The target is a DUF481 domain-containing protein from Hymenobacter. Its site consists mainly of strands and adjoining loops, where a broad hydrophobic surface is bordered by arginines. The binder is an 85-residue minibinder with three helices.

Target sequence: MQQPLRFYTGFFVLLSWLLASCSVYAPLQPGAPVIRQKGEAEVVASAYLNGRLEASASYSPVEHVIVRAAGGLRAGGGDSTYFRNRQMELGLGTYRYLNEQWLVGGLIGYGFGRSNRRFSRDGFETLWLDSVVTYEYAARYHKLFADAYVANDAGRVTYGGAFRLSQVRFTSLTDKGLPLPLQRMTRAEPMLFMRFSGRNSFRWLQLQLASSLSWSPDERKHSSSDIRVRDTKEARLFTSFGLVAYPHLFNEK

Starting binder sequence: SEKIDAFERFLDSQLDRYEDFFERARERGRDPDDDSVSFRAQFFLFEAFFRAPEFLPDDDEDFLRFVSYFLRFFSDFLFIARSSR

The two are predicted to dock like this:
Amino acid sequence: MQQPLRFYTGFFVLLSWLLASCSVYAPLQPGAPVIRQKGEAEVVASAYLNGRLEASASYSPVEHVIVRAAGGLRAGGGDSTYFRNRQMELGLGTYRYLNEQWLVGGLIGYGFGRSNRRFSRDGFETLWLDSVVTYEYAARYHKLFADAYVANDAGRVTYGGAFRLSQVRFTSLTDKGLPLPLQRMTRAEPMLFMRFSGRNSFRWLQLQLASSLSWSPDERKHSSSDIRVRDTKEARLFTSFGLVAYPHLFNEK
Amino acid sequence: SEKIDAFERFLDSQLDRYEDFFERARERGRDPDDDSVSFRAQFFLFEAFFRAPEFLPDDDEDFLRFVSYFLRFFSDFLFIARSSR
């Protein structure tokens, strides 16, 4: 029992090296709908550490089938430094309980989004002394994704994870209006989550923490020659807290 | 009720530790617009969440307090992280 705790501490130390990301790509968190049977629904509303908001809804219209929709929005930021994003995705998939506790499932889907990011980097990083370089990334994209997820759903505490592979295609990717030489990228996105549920009249309500990593496993020559392409492909760690509701449980006592 | 009161004190202590840590480890050029702003801040958030089951109450009134204390914690946590700029 003590062995896993030491490994988790080491894991978090390694994750600490995933510092702030310069990427304009801010994915939605991979889904892991905890649904047992047809007629069940799950709604999640989440907030990220930078104020990005996300909502998702999942429903099982027939046994072993899930439909899912999710969307995200970040409108904040100043005039000189900002990060704005809006996106949505739709998914279709399946689920199966292996026993009374363990759920597995998978989703495939399609999404699209728009993202804008402006920031500055000092000349030292670009070998220019006494200068500051400003970047103004704008992206429009579509994505196809495939997810696998697993969860333990056997009490007041639910926990699990997901893994998403996405193929992102940029319909537009620019820096200050000038196109960048990156048209497609693959993203690999593991996710872990934990939830706490109510009892009695509040069985429909849960709290959630979820943390995800997104990185591009394709580090081809484009990223080595153009810092702006490297920025776009940078890994990103993102953590959210959320409220989970199960509408099919609203009237149970 | 004693359990939920202990939870509030636990969350307050986590915010104090986070605020003290943030003051000592303040970093120039941290971008509050990035959702991976501080890996160290995430450690405090993870610790609070991993310990939270110790305080999970059985009755409805205390569960609403549990939820409200967590929401206040996240709100204060985000305020500290963003106001350091």

All structures and binding outcomes here are computational predictions, not measurements.

## Candidate 1: F63Y/A81Y

In binder helix 3, F63 rests against target S197, G198, F202 and L205, while A81 has no steady contact. Bearing F63Y/A81Y, the binder is predicted to bind more strongly. Y63 hydrogen-bonds to the target backbone at F196, G198 and L205, and Y81 reaches target L49. Either addition could explain the gain, and both are carried forward.

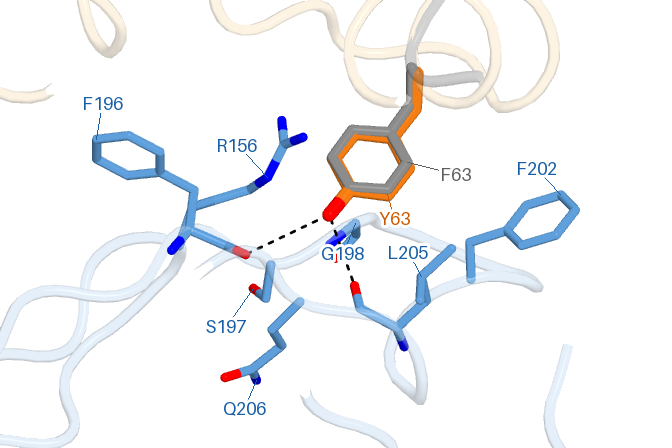
F63Y (old side chain gray, new orange) beside target F196, G198, F202 and L205 (blue). In every panel, a dashed line is a polar contact in that particular model; the text counts only contacts that most of the models share.

## Candidate 2: V37A/L78S

Binder loop residue V37 has no steady contact, and L78 in helix 3 touches target L49. The computed binding call for V37A/L78S is a gain. A37 remains free, while the small hydroxyl side chain of S78 hydrogen-bonds to the target L49 backbone. That bond may help, though its effect is not isolated. Both substitutions join the best design so far.

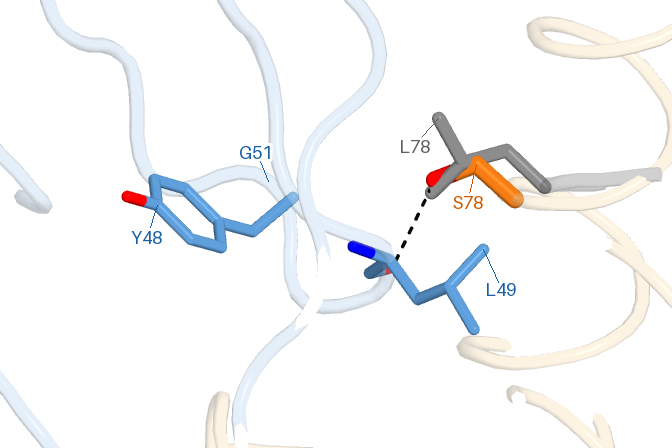
L78S beside target Y48, L49 and G51.

## Candidate 3: F21L/F46I

Binder F21 in helix 1 lies outside the interface, whereas F46 in helix 2 meets target L209, S211 and T239. The modelled interface after F21L/F46I is plausibly as stable as before. I46 retains target L209 and T239, suggesting that a bulky aliphatic group can replace the ring. Neither substitution is kept.

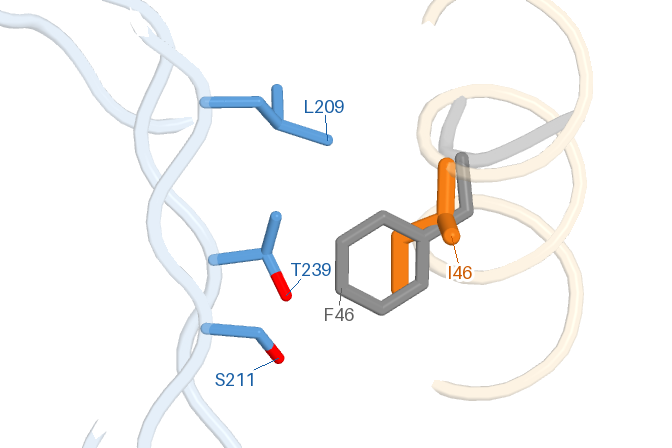
F46I beside target L209, S211 and T239.

## Candidate 4: F46V/F77K

Binder F46 contacts target L209, S211 and T239, and F77 in helix 3 covers target L49. With F46V/F77K, the binder is predicted to grip the target far worse. V46 reaches only target L209, and K77 has no steady partner. Reduced hydrophobic coverage at either position may be responsible. The pair is discarded.

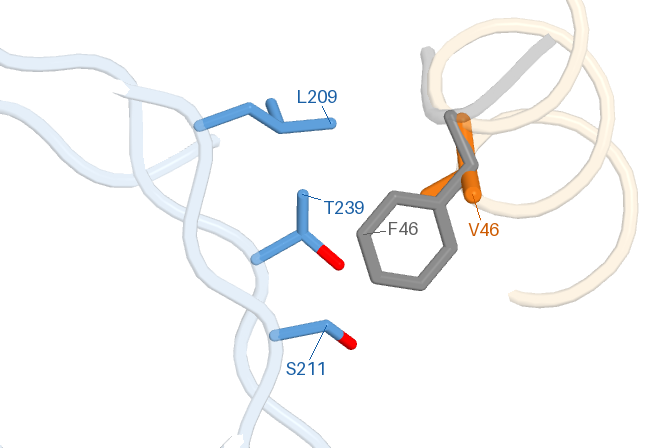
F46V beside target L209, S211 and T239.

## Candidate 5: L45E/F50M

In binder helix 2, L45 touches target L209 and F50 touches target M194. The predicted interaction with the L45E/F50M variant is essentially unaffected. Both contacts persist, probably because methionine and the methylene groups of glutamate still offer nonpolar surface. The best design so far stands.

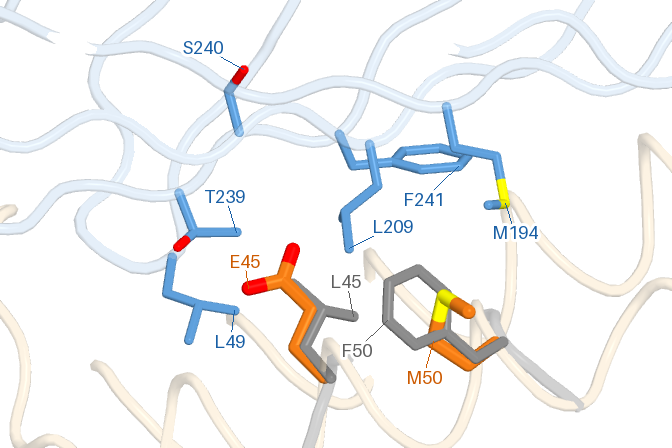
L45E/F50M near target M194, L209 and F241.

## Candidate 6: D60M/F74M

In binder helix 3, D60 hydrogen-bonds to target S201 and touches F202, while F74 spans target A47, Y48, L49 and F241. Bearing D60M/F74M, the binder is expected to bind far less strongly. M60 keeps only target F202, and M74 only target F241. The lost hydrogen bonds, the lost ring or both may account for this, and neither substitution is retained.

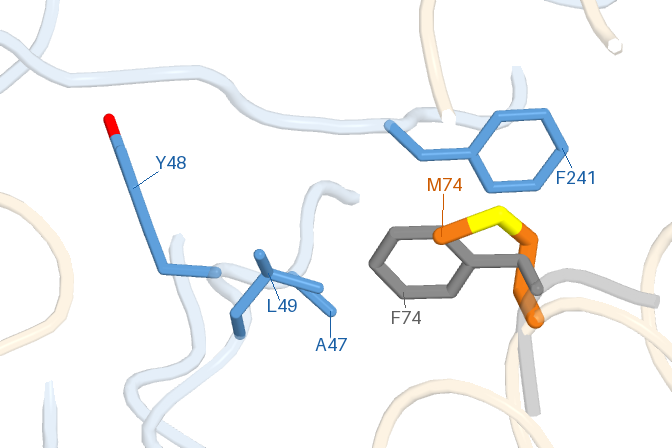
F74M beside target A47, Y48, L49 and F241.

## Candidate 7: R40Q/Y63F

Binder R40 in helix 2 lacks a steady partner, and Y63 bonds to the target backbone at F196, G198 and L205. The computed call for R40Q/Y63F is no appreciable change. Q40 touches target V13, and F63 preserves the ring contacts without the hydrogen bonds. Those bonds appear dispensable, unless Q40 compensates. The binder keeps R40 and Y63.

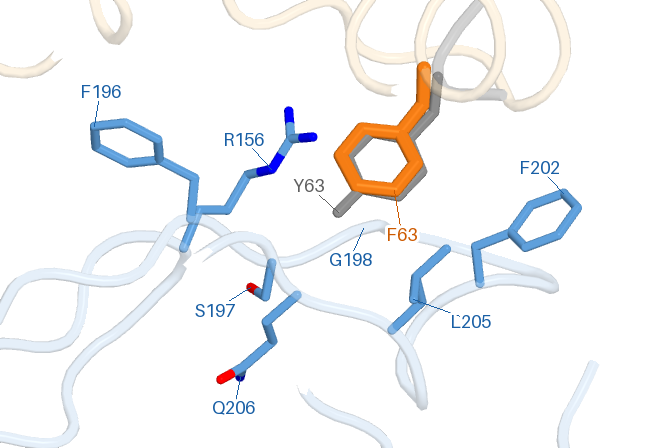
Y63F beside target F196, G198, F202 and L205.

## Candidate 8: S78N/R82E

In binder helix 3, S78 bonds to the target L49 backbone and R82 leans on target N50. After S78N/R82E, the modelled interface is plausibly less stable. N78 touches target L49 without the bond, E82 only grazes the target, and binder D33 loses target N50 and R74. Either substitution may unsettle this polar region, and both are dropped.

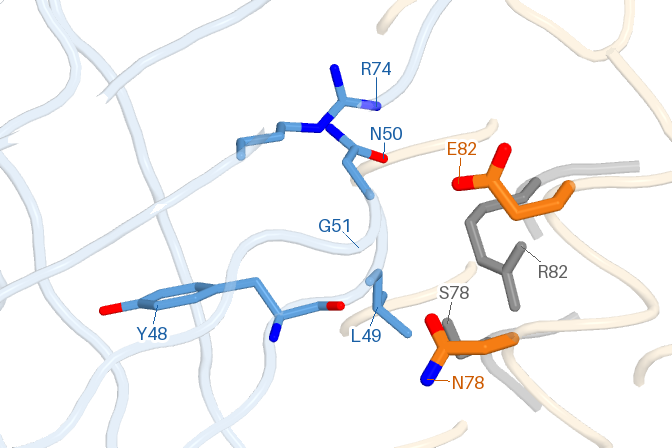
S78N/R82E near target L49, N50 and R74.

## Candidate 9: P32S/S36R

In the binder's acidic loop, P32 brushes target N50 and R74, while S36 touches target R236 and bonds to the L237 backbone. With P32S/S36R, the predicted grip is worse. S32 has no steady contact, R36 skims target W17, and binder D31 and D33 lose contacts. Removing a rigid proline or adding a bulky cation may distort the loop. Neither is kept.

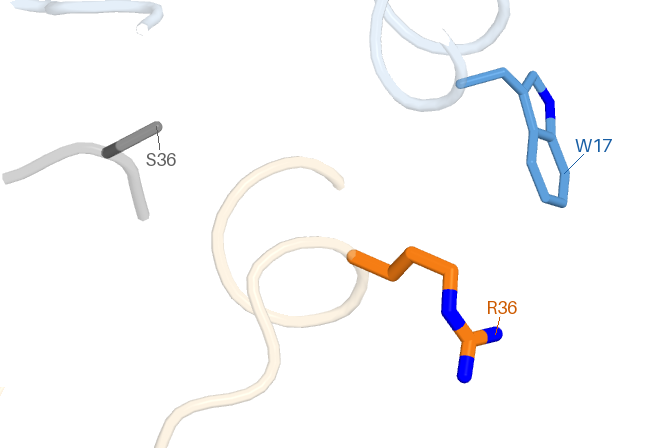
S36R near target W17, with the old binder overlaid on the new pose.

## Candidate 10: F39Y/F43N

In binder helix 2, F39 contacts target F12, L15, S16, L19 and L237, and F43 contacts target F12. The computed interaction with the F39Y/F43N variant suffers. Y39 keeps target S16 and L19, adding a backbone hydrogen bond to S16, while N43 makes only glancing contact. Lost nonpolar coverage may contribute, as may contacts lost by binder D33 and D34. The pair is discarded.

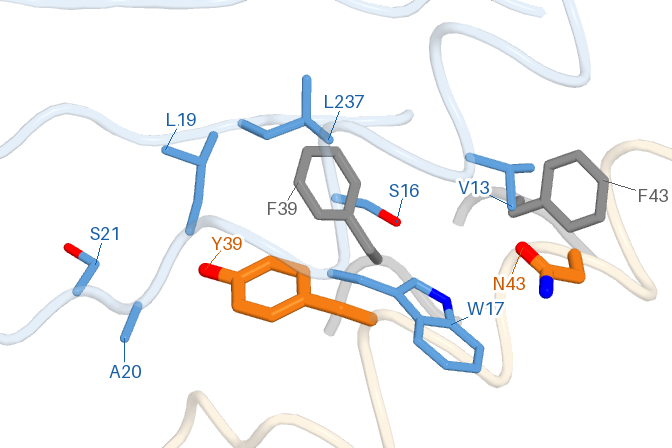
F39Y/F43N near target V13, S16, W17 and L19.

## Candidate 11: L45P/F74L

Binder L45 touches target L209, and F74 covers target A47, Y48, L49 and F241. Bearing L45P/F74L, the binder is predicted to bind less strongly. Each new residue reaches only target F241. Proline may strain helix 2, and leucine, like methionine earlier, seems to lack the ring's breadth at position 74. Both are dropped.

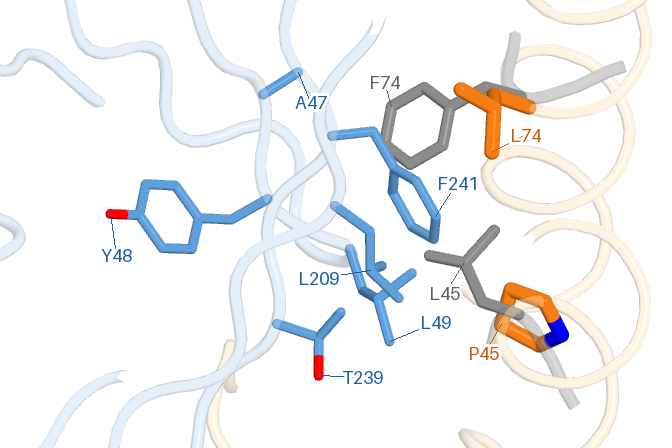
L45P/F74L near target Y48, L49, L209 and F241.

## Candidate 12: F39S/P53V

Binder F39 lies against target F12, L15, S16, L19 and L237, and P53 in helix 2 meets target F196. The predicted call for F39S/P53V is little change. V53 retains target F196, while S39 merely brushes target W17, suggesting that the ring at position 39 contributes little. Neither substitution is adopted.

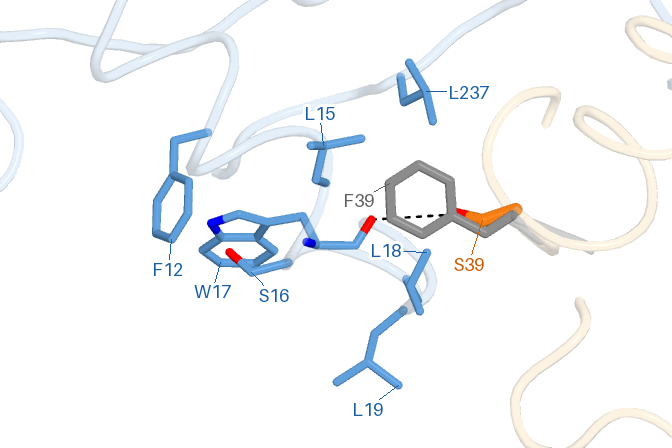
F39S near target F12, W17, L19 and L237.

## Candidate 13: D35E/F39N

Binder loop residue D35 forms salt bridges with target R52 and R236 and touches Y48 and N50. Binder F39 contacts the target's N-terminal segment and L237. After D35E/F39N, the modelled interface is plausibly as stable as before. E35 keeps the bridges, reaches target F238 and hydrogen-bonds to N50. Binder N39 bonds to the target backbone at L15 and L18. Binder S36 loses its bond to target L237, which may offset these additions. The pair is not kept.

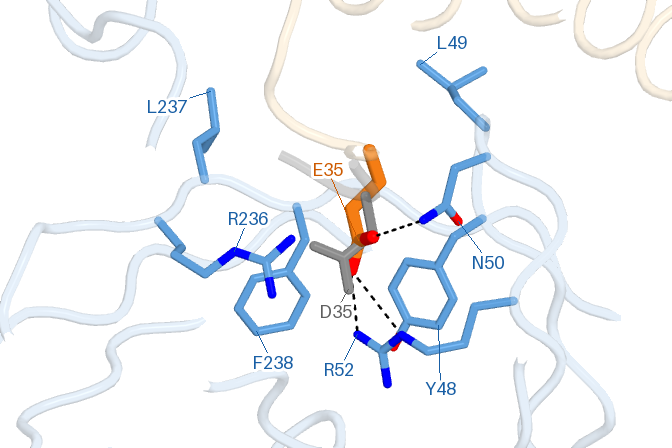
D35E beside target N50, R52, R236 and F238.

## Candidate 14: D31E/F49L

Binder loop residue D31 pairs with target R117, and F49 in helix 2 nestles among target M194, F196, L207, Q208, L209 and F241. With D31E/F49L, the binder is expected to grip worse. E31 loses the salt bridge, L49 loses target L207, Q208 and F241, and binder D33 releases target N50 and R74. A disturbed loop and poorer hydrophobic filling are both plausible causes. Neither substitution is retained.

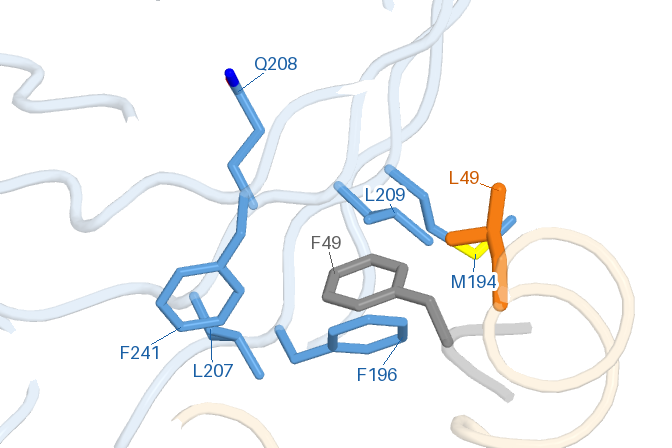
F49L among target M194, F196, L207, L209 and F241.

## Candidate 15: R40Y/R82K

Binder R40 has no steady contact, and R82 touches target N50. The predicted interaction with the R40Y/R82K variant is essentially unaffected. Y40 reaches target V13, and K82 keeps target N50, suggesting that another long cation can serve there. The best design so far is unchanged.

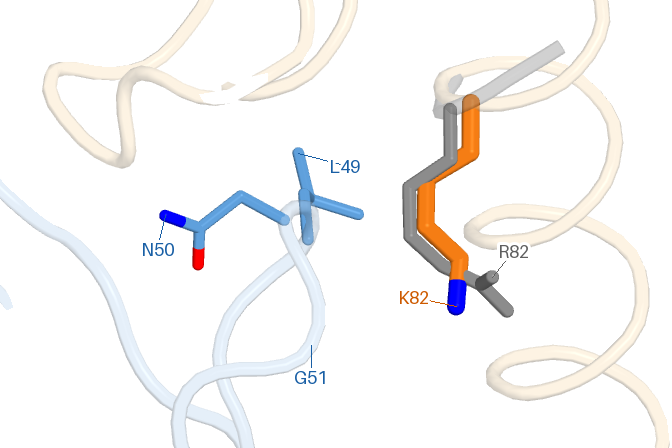
R82K beside target L49, N50 and G51.

## Candidate 16: D35V/R82G

Binder D35 bridges target R52 and R236, and both it and binder R82 touch target N50. Bearing D35V/R82G, the binder is computed to bind less strongly. The pose shifts, these contacts disappear, and binder D31 and D33 also lose partners. Valine cannot pair with arginine and glycine may loosen helix 3, so either could contribute. Both are dropped.

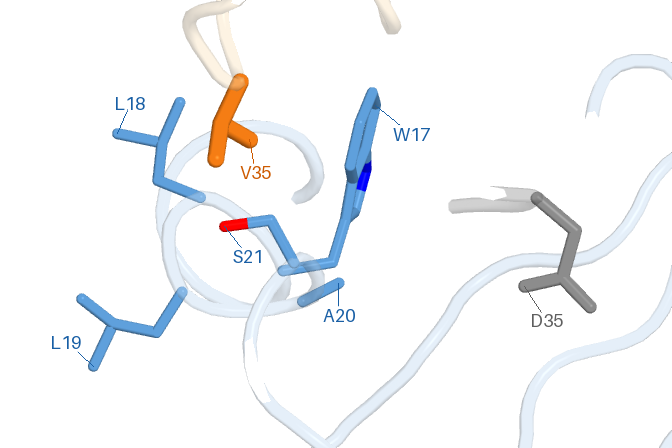
D35V near target W17, L19 and A20, with the old binder overlaid on the new pose.

## Candidate 17: S36A/R40G

Binder S36 touches target R236 and bonds to the L237 backbone, while binder R40 has no steady partner. The computed call for S36A/R40G is no appreciable change. A36 keeps target R236 without the bond, and G40 stays free. Small size may matter more than the hydroxyl at position 36. Neither is adopted.

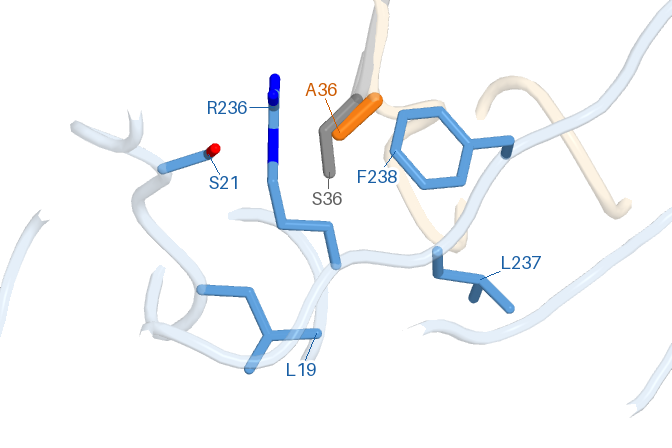
S36A beside target R236, L237 and F238.

## Candidate 18: D35E/F77M

Binder D35 engages target Y48, N50, R52 and R236, and F77 rests on target L49. After D35E/F77M, the modelled interface is plausibly more stable. E35 again adds target F238 and a hydrogen bond to N50, while M77 keeps target L49. The longer acid may fit better, but D35E gives no net gain alongside F39N, so the credit cannot be assigned. Both substitutions are carried forward.

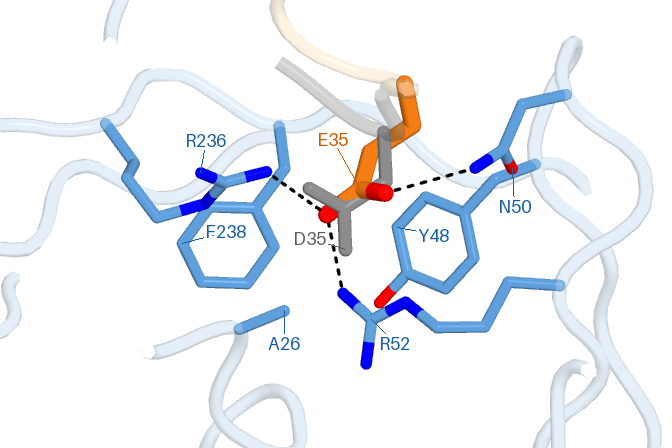
D35E among target Y48, N50, R52, R236 and F238.

## Final design and predicted preferences

Candidate 18 is the overall best. It carries D35E/V37A/F63Y/F77M/L78S/A81Y and is predicted to bind far better than the starting design.

Final binder sequence: SEKIDAFERFLDSQLDRYEDFFERARERGRDPDDESASFRAQFFLFEAFFRAPEFLPDDDEDYLRFVSYFLRFFSDMSFIYRSSR

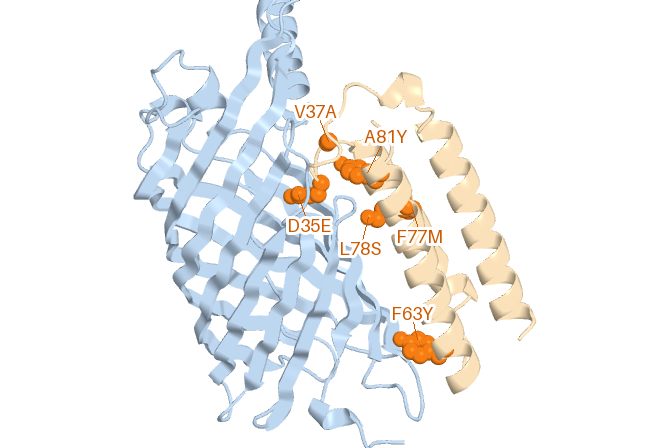
The final complex, with the target pale blue, the binder pale orange and side chains that differ from the start as orange spheres.

The predictions favor a hydrophobic helical face flanked by acidic loops, although paired substitutions make each positional preference an inference. Binder F49 and F74 spread aromatic rings across the target's strands, and every candidate replacing either fares worse. On one flank, binder D31, D33, D34 and an acid at position 35 pair with target R52, R74, R117 and R236. On the other, binder D58 pairs with target R156 and R199, and D60 hydrogen-bonds to target S201.

Around target L49 and N50, the favored binder has a nonpolar residue at 77, serine at 78, tyrosine at 81 and a long cation at 82. Binder position 46 appears to accept phenylalanine or isoleucine, 63 phenylalanine or tyrosine, and 36 a small side chain, while 39 and 40 tolerate varied chemistry. The predictions disfavor candidates with valine at 35 or 46, arginine at 36, asparagine at 43, proline at 45 or lysine at 77, and changes that pull binder D33 away from target N50 and R74.